Designing a minibinder against an Acidobacteriota response regulatory domain

The target is a response regulatory domain-containing protein from Acidobacteriota: MTESKSRILCVEDNRDSREMIATLLRESNSSYDVTAVETAAEALALNAKNKFDLYILDIWLPGMDGVELCRRLRDRGVTDPIMFFSAMGVQAKDRDYVLAAGADEFLVKSIDLDRLTLTVERLLTGVEAPVE

The starting binder is: QSRRRRSRLLRLIIIFMIRRFRRRAAESGDSSEDAPRISHLLSLYEFLENRERNGEDSSDEDDEIFEILRYYLIYFFR

In silico complex, binder last:
């Protein structure tokens, strides 16, 4: 029997960060199928061919940034959760900005790493989104 | 169960940080800053592994360990 998997697309240009995030997610739940790419262009190409159940975006990406990627995913009709996982130093207005662009959640990497797997689980189940 | 999974995730975080600090030291040719960090992280890793083997997982200890790791995570992510 093949278990149904939740397909997660992670966009992160830093190799160490990308590998850690993907590994933490895979180890937290064996039902996660994590695809991790380094650019928005790769993410859009994959989205054209595949359905994903969750998108994890960094704001700062080479070329097209994550906010523009989020807008493009929404313009294509993606209704699945999109969360940002962003580096320290992002201003508070950036949270409001990414939510207004269509994101469902915003976490800061160094501060919120211990909340990553719980947040992903909540978004995938659709039970509730954190308000704060 | 959930305590054991958190402890496992903490150990994975530690492994990735050790790997990053080792690579950074190799690339720069200077291990003076990272060698003590690696030693400390290895000690935390062994502590967590022994605790799990003994069935003694603790949420309060995991919180304290993550606070220590947060100082290292600043360097890992930026």
């Amino acid at each position: 029997m093949t278990e149904s998997k939740s397909r997660i697309l992670c966009v992160e240009d830093n190799r160490d960060s990308r590998e850690m995030i993907a590994t933490l997610l895979r180890e937290s739940n064996s039902s996660y199928d994590v695809t991790a790419v380094e650019t928005a262009a790769e993410a859009l190409a994959l989205n054209a061919k595949n359905k994903f159940d969750l998108y994890i975006l960094d704001i700062w990406l080479p070329g097209m940034d994550g906010v523009e990627l989020c807008r493009r995913l929404r313009d294509r009709g993606v209704t699945d959760p999109i969360m940002f996982f962003s580096a320290m130093g992002v201003q508070a207005k950036d949270r409001d900005y990414v939510l207004a662009a269509g994101a469902d959640e915003f976490l800061v990497k160094s501060i919120d790493l211990d909340r990553l797997t719980l947040t992903v689980e909540r978004l995938l189940t659709g039970v509730e989104a954190p308000v704060e | 169960q959930s305590r054991r999974r958190r402890s496992r995730l903490l150990r994975l975080i530690i492994i990735f940080m050790i790997r990053r600090f080792r690579r950074r030291a190799a690339e720069s040719g200077d291990s003076s800053e990272d060698a003590p960090r690696i030693s400390h992280l290895l000690s935390l890793y062994e502590f967590l592994e022994n605790r799990e083997r003994n069935g003694e997982d603790s949420s309060d200890e995991d919180d304290e360990i993550f606070e220590i790791l947060r100082y290292y995570l600043i360097y890992f992510f930026r």

All structures and effects here come from comparing computed models, and none is measured.

Problem: Is the predicted effect of the binder changes F66N and F77L on affinity positive, negative, or null?

Solution: Strongly negative. In helix 3, Phe66 rests against the target's Leu113 and Asp114, and Phe77 against its Ser17, Lys109, Ser110 and Leu113. With both rings replaced, the binder cannot be placed reliably. Lost nonpolar surface is a plausible cause, though neither change can be singled out.

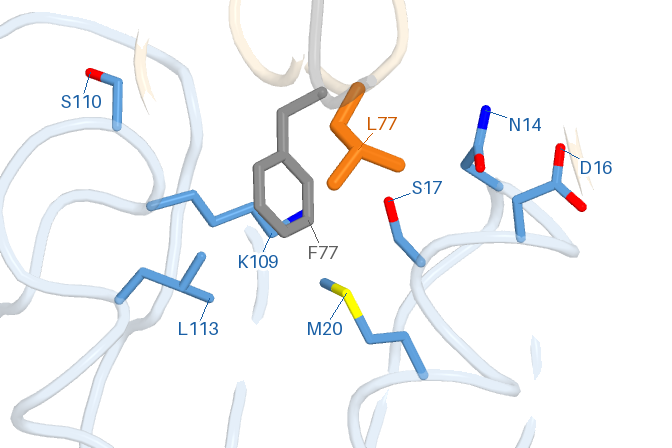
F77L near the target's Ser17, Lys109, Ser110 and Leu113, with the old side chain gray, the new one orange and target residues blue. Dashes in these pictures mark polar contacts in a single prediction; the text goes by what most predictions agree on, which may be fewer bonds.

Problem: True or false: compared with the running best, still the starting binder, I15L changes predicted binding very little.

Solution: False; it improves. Neither isoleucine nor leucine at this helix 1 position touches the target consistently, so contacts do not explain the gain. Leucine generally suits helices better, which may help. I15L is carried forward.

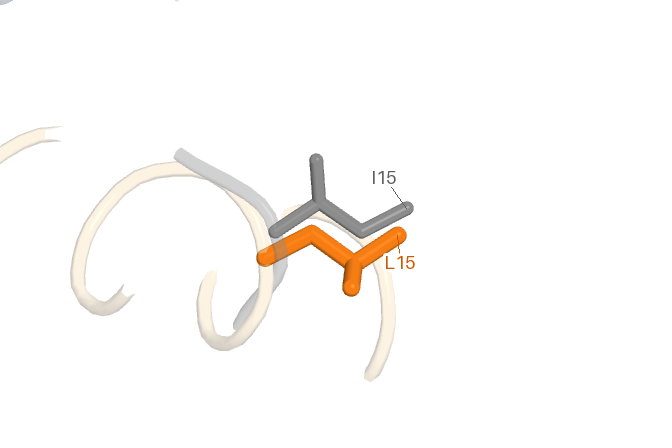
I15L, with no target residue close enough to draw.

Problem: Are L12Q and R70K together likely to strengthen binding?

Solution: No, they are predicted to weaken it greatly. Leu12 in helix 1 lies against the target's Leu24 and Glu27, which polar glutamine only grazes. Lys70 keeps Arg70's packing against the target's Ile111 but loses its hydrogen bond to that backbone. The binder's Arg19 and Arg23 also lose salt bridges, and new contacts elsewhere apparently do not compensate.

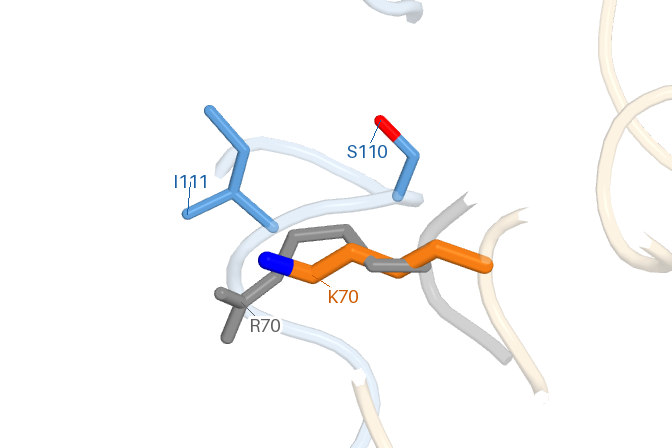
R70K beside the target's Ser110 and Ile111.

Problem: Is the modelled effect of I13L, L73W and F77Y on affinity positive, negative, or null?

Solution: Negative, by a wide margin. Ile13 in helix 1 meets the target's Leu24 and Leu113, Leu73 in helix 3 its Ser110 and Leu113, and Phe77 its Ser17, Lys109 and Ser110. No dependable binding arrangement emerges after the changes. The larger tryptophan and tyrosine may crowd this patch, but the three effects cannot be separated.

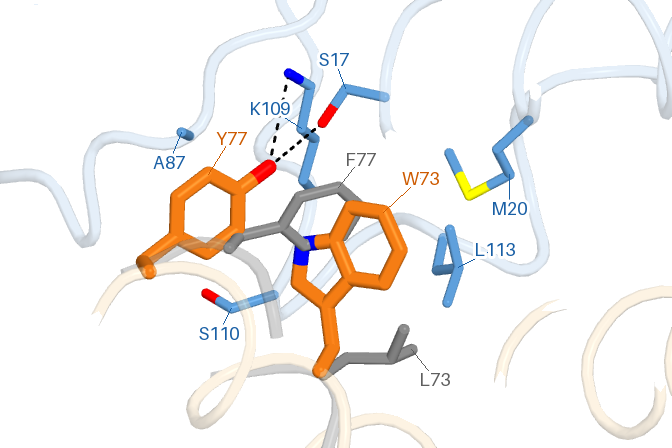
F77Y and L73W among the target's Ser17, Met20, Lys109, Ser110 and Leu113.

Problem: True or false: R6H with F66A leaves expected binding close to that of the running best.

Solution: False; it deteriorates sharply. Arg6 in helix 1 forms a salt bridge with the target's Asp114, which the shorter, mostly neutral histidine hardly reaches. Phe66 covers the target's Ile111, Leu113 and Asp114, while alanine holds none of them. The binder's Arg70 picks up a bridge to Asp114, seemingly too little to offset these losses.

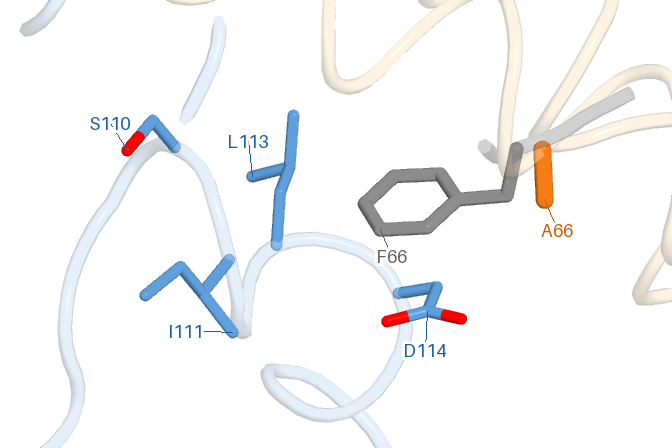
F66A facing the target's Ile111, Leu113 and Asp114.

Problem: Is combining R5H and L12R likely to strengthen binding?

Solution: No, the model suggests weaker binding. Arg5 in helix 1 touches the target's Ser28 and pairs with its Glu121, and histidine does neither. Arg12 stays against the target's Leu24 and gains a salt bridge to its Glu27, while the binder's Arg70 loses its hydrogen bond. Like glutamine, arginine may be too polar beside Leu24, though the loss at position 5 could also be responsible.

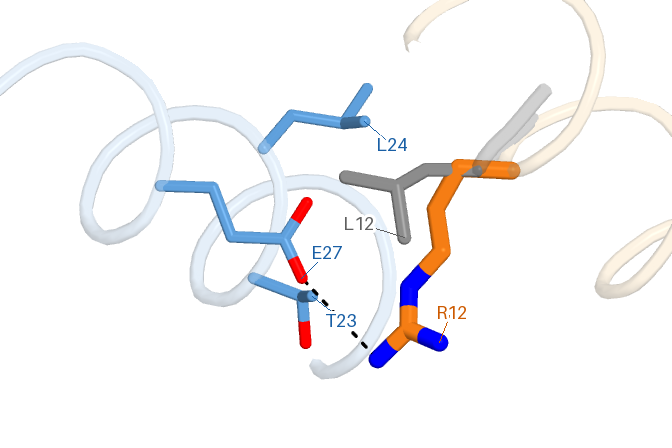
L12R near the target's Thr23, Leu24 and Glu27.

Problem: Is the computed effect of F16M and R20L on affinity positive, negative, or null?

Solution: Negative. In helix 1, Phe16 spans the target's Glu19, Met20 and Thr23, whereas the slimmer methionine misses Glu19. Leu20 still touches the target's Asp16 but cannot form Arg20's salt bridge. The binder's Phe76 also leaves the target's Met20. This stretch probably prefers a broad ring with a positive charge nearby.

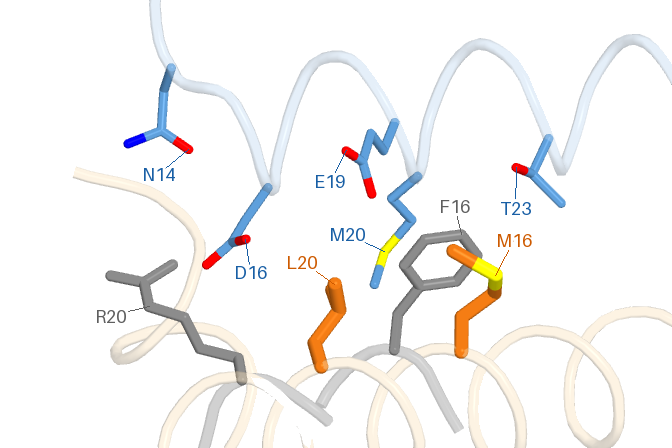
F16M and R20L opposite the target's Asp16, Glu19, Met20 and Thr23.

Problem: True or false: compared with the running best, R6E and R23I make little difference to predicted binding.

Solution: False; it becomes far weaker. These helix 1 arginines pair with target acids, Arg6 with Asp114 and Arg23 with Asp16. Without them, the model finds no trustworthy placement. Glutamate would be expected to repel Asp114, and isoleucine offers Asp16 no charge, so either could contribute.

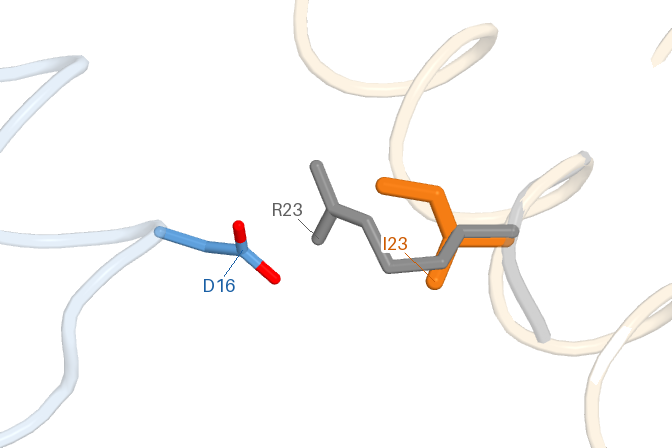
R23I near the target's Asp16, with the variant laid onto the earlier design's pose.

Problem: Are R5P and F77Y likely to strengthen binding?

Solution: No, they probably weaken it in the model. Pro5 gives up Arg5's contacts with the target's Ser28 and Glu121. Tyr77 adds a hydrogen bond to the target's Ser17 and stays against its Lys109, but loses Phe77's contact with its Ser110. The new bond apparently does not make up for what the pair removes.

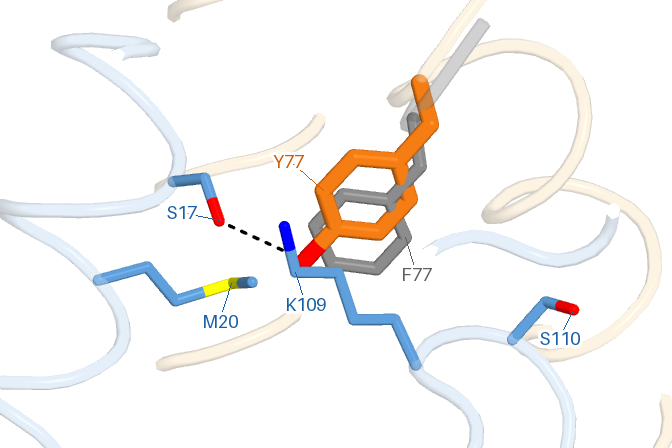
F77Y beside the target's Ser17, Lys109 and Ser110.

Problem: Is the expected effect of L9M, R19I and F77L on affinity positive, negative, or null?

Solution: Heavily negative. In helix 1, Leu9 sits against the target's Leu24 and Thr117, and Arg19 pairs with its Glu19. Phe77 meets the target's Ser17, Lys109 and Ser110. The new design's position on the target is uncertain, as it was in the earlier design with F77L. That casts suspicion on losing the ring, although the missing charge or the more flexible methionine may matter too.

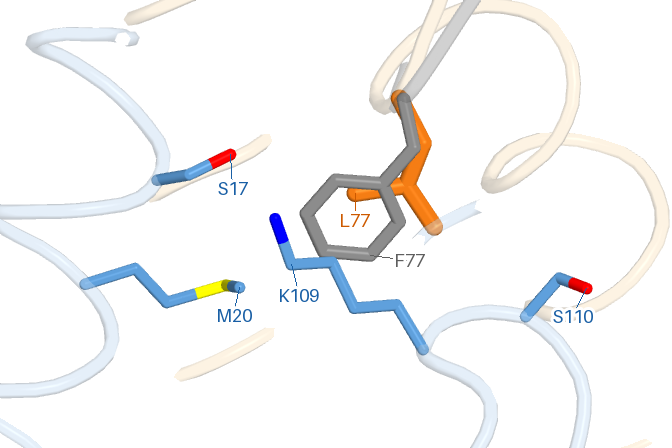
F77L near the target's Ser17, Met20, Lys109 and Ser110.

Problem: True or false: L12I, R70K and R78Q together leave modelled binding near the running best.

Solution: False; it improves. Ile12 keeps leucine's nonpolar contact with the target's Leu24 and Glu27. Lys70 stays against the target's Ile111 without the backbone hydrogen bond, and the binder's terminal residue 78 has no lasting contact before or after. No new contact explains the gain, but tolerance of R70K here suggests L12Q was the main trouble in their earlier pairing. All three changes are carried forward.

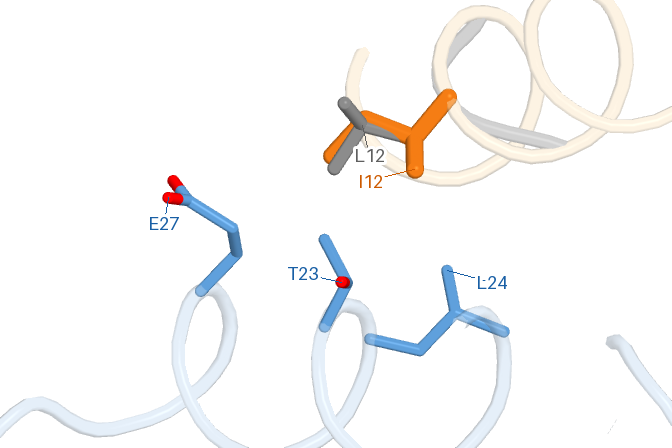
L12I against the target's Leu24 and Glu27.

Problem: Is I13T likely to strengthen binding?

Solution: No, it is predicted to be about neutral. Ile13 touches the target's Met20, Leu24 and Leu113, while the smaller threonine keeps only Met20. New contacts nearby, including the binder's Leu9 against the target's Glu27, may balance the loss. The running best keeps Ile13.

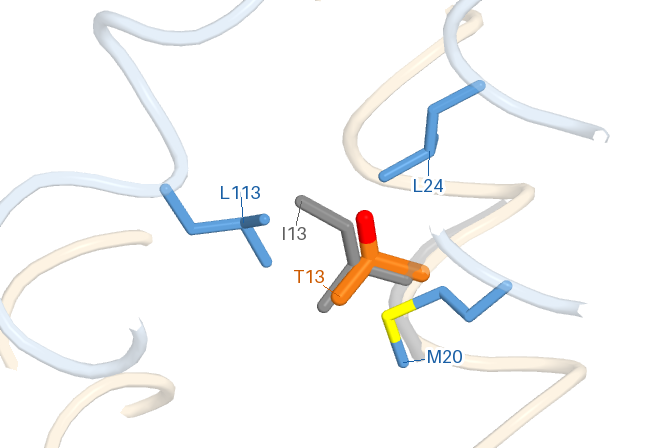
I13T facing the target's Met20, Leu24 and Leu113.

Problem: Is the predicted effect of L73P and F76I on affinity positive, negative, or null?

Solution: Strongly negative. Pro73 abandons Leu73's contacts with the target's Ser110 and Leu113. Phe76 lies across the target's Asp16, Ser17 and Met20, whereas isoleucine loses Met20, retaining Asp16 and making a backbone hydrogen bond to Ser17. The binder's Phe66 also leaves the target's Ile111 and Leu113, suggesting that helix 3 loosens more widely.

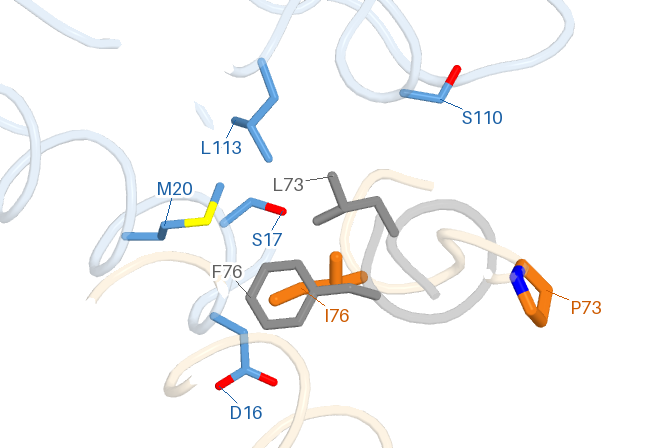
F76I and L73P near the target's Asp16, Ser17, Met20, Ser110 and Leu113.

Problem: True or false: compared with the running best, R23K changes computed binding very little.

Solution: True. Lysine preserves arginine's salt bridge to the target's Asp16, so positive charge seems to matter more here than exact shape. The binder's Ile13 loses touch with the target's Met20 at no evident cost. The running best retains Arg23.

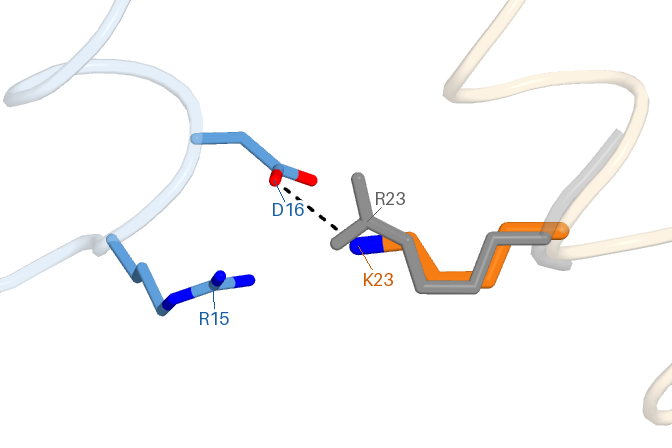
R23K near the target's Arg15 and Asp16.

Problem: Are I13T and Y71P together likely to strengthen binding?

Solution: Yes, according to the model. Thr13 again keeps the target's Met20 while releasing its Leu24 and Leu113, and the binder's Leu9 gains the target's Glu27. Position 71 in helix 3 makes no regular contact as tyrosine or proline. Since I13T alone is neutral, the gain points to Y71P, at least alongside Thr13. Contacts do not explain it, and proline usually disrupts helices. Both changes are carried forward.

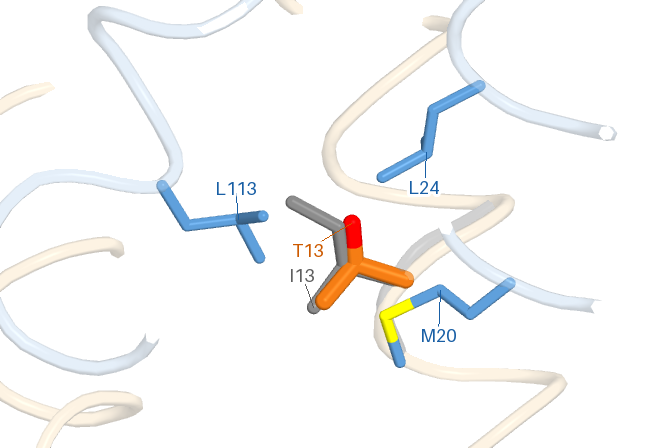
I13T near the target's Met20, Leu24 and Leu113.

Problem: Is the expected effect of R5L and E52A on affinity positive, negative, or null?

Solution: Positive. Leu5 loses Arg5's hydrogen bond to the backbone of the target's Ser28 but, unlike histidine or proline, still rests against that residue. Position 52 in helix 2 stays clear of the target, while the binder's Phe77 regains the target's Ser110. Retained packing and alanine's preference for helices may both help, though neither is tested alone. Both changes are kept.

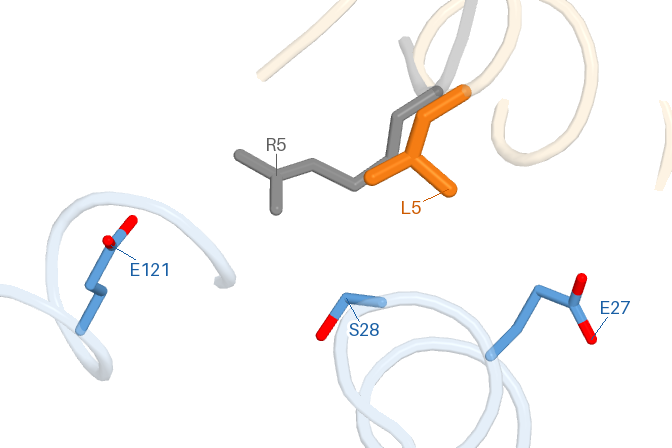
R5L near the target's Glu27, Ser28 and Glu121.

The best design overall combines R5L, L12I, I13T, I15L, E52A, R70K, Y71P and R78Q. It has a confidently modelled interface and is predicted to bind far better than the starting binder: QSRRLRSRLLRITILFMIRRFRRRAAESGDSSEDAPRISHLLSLYEFLENRARNGEDSSDEDDEIFEILKPYLIYFFQ

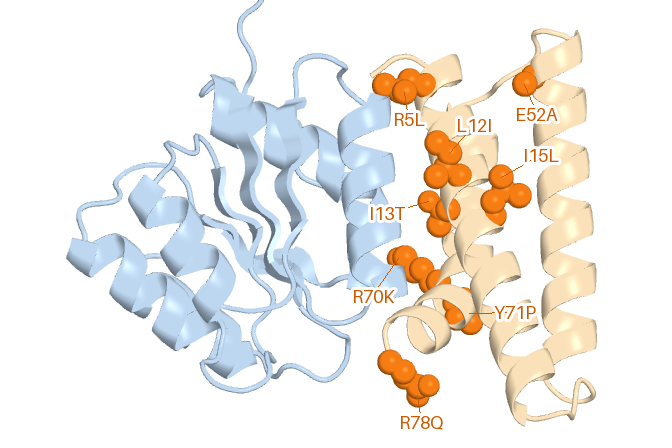
The final complex, with the target pale blue, the binder pale orange and side chains that differ from the start as orange spheres.

The predictions favor a nonpolar interface built from binder helices 1 and 3. In helix 1, Leu9 and Ile12 cover the target's Leu24, and Phe16 covers its Met20 and Thr23. Position 13 tolerates threonine, and leucine at position 5 suffices against the target's Ser28. In helix 3, the favored residues are aromatic Phe66 over the target's Ile111 and Leu113, Leu73 against its Ser110 and Leu113, and aromatic Phe76 and Phe77 around its Ser17. Lysine at position 70 can cover the target's Ile111 without a hydrogen bond.

The predictions also favor positive charges facing the target's acids: binder Arg6 for Asp114, Arg8 for Glu27, Arg19 for Glu19, and Arg20 with either arginine or lysine at position 23 for Asp16. They argue against replacing the interface phenylalanines, removing those charges, putting polar residues at position 12, or putting tryptophan or proline at position 73. These warnings come from combined changes, so each position's share remains uncertain.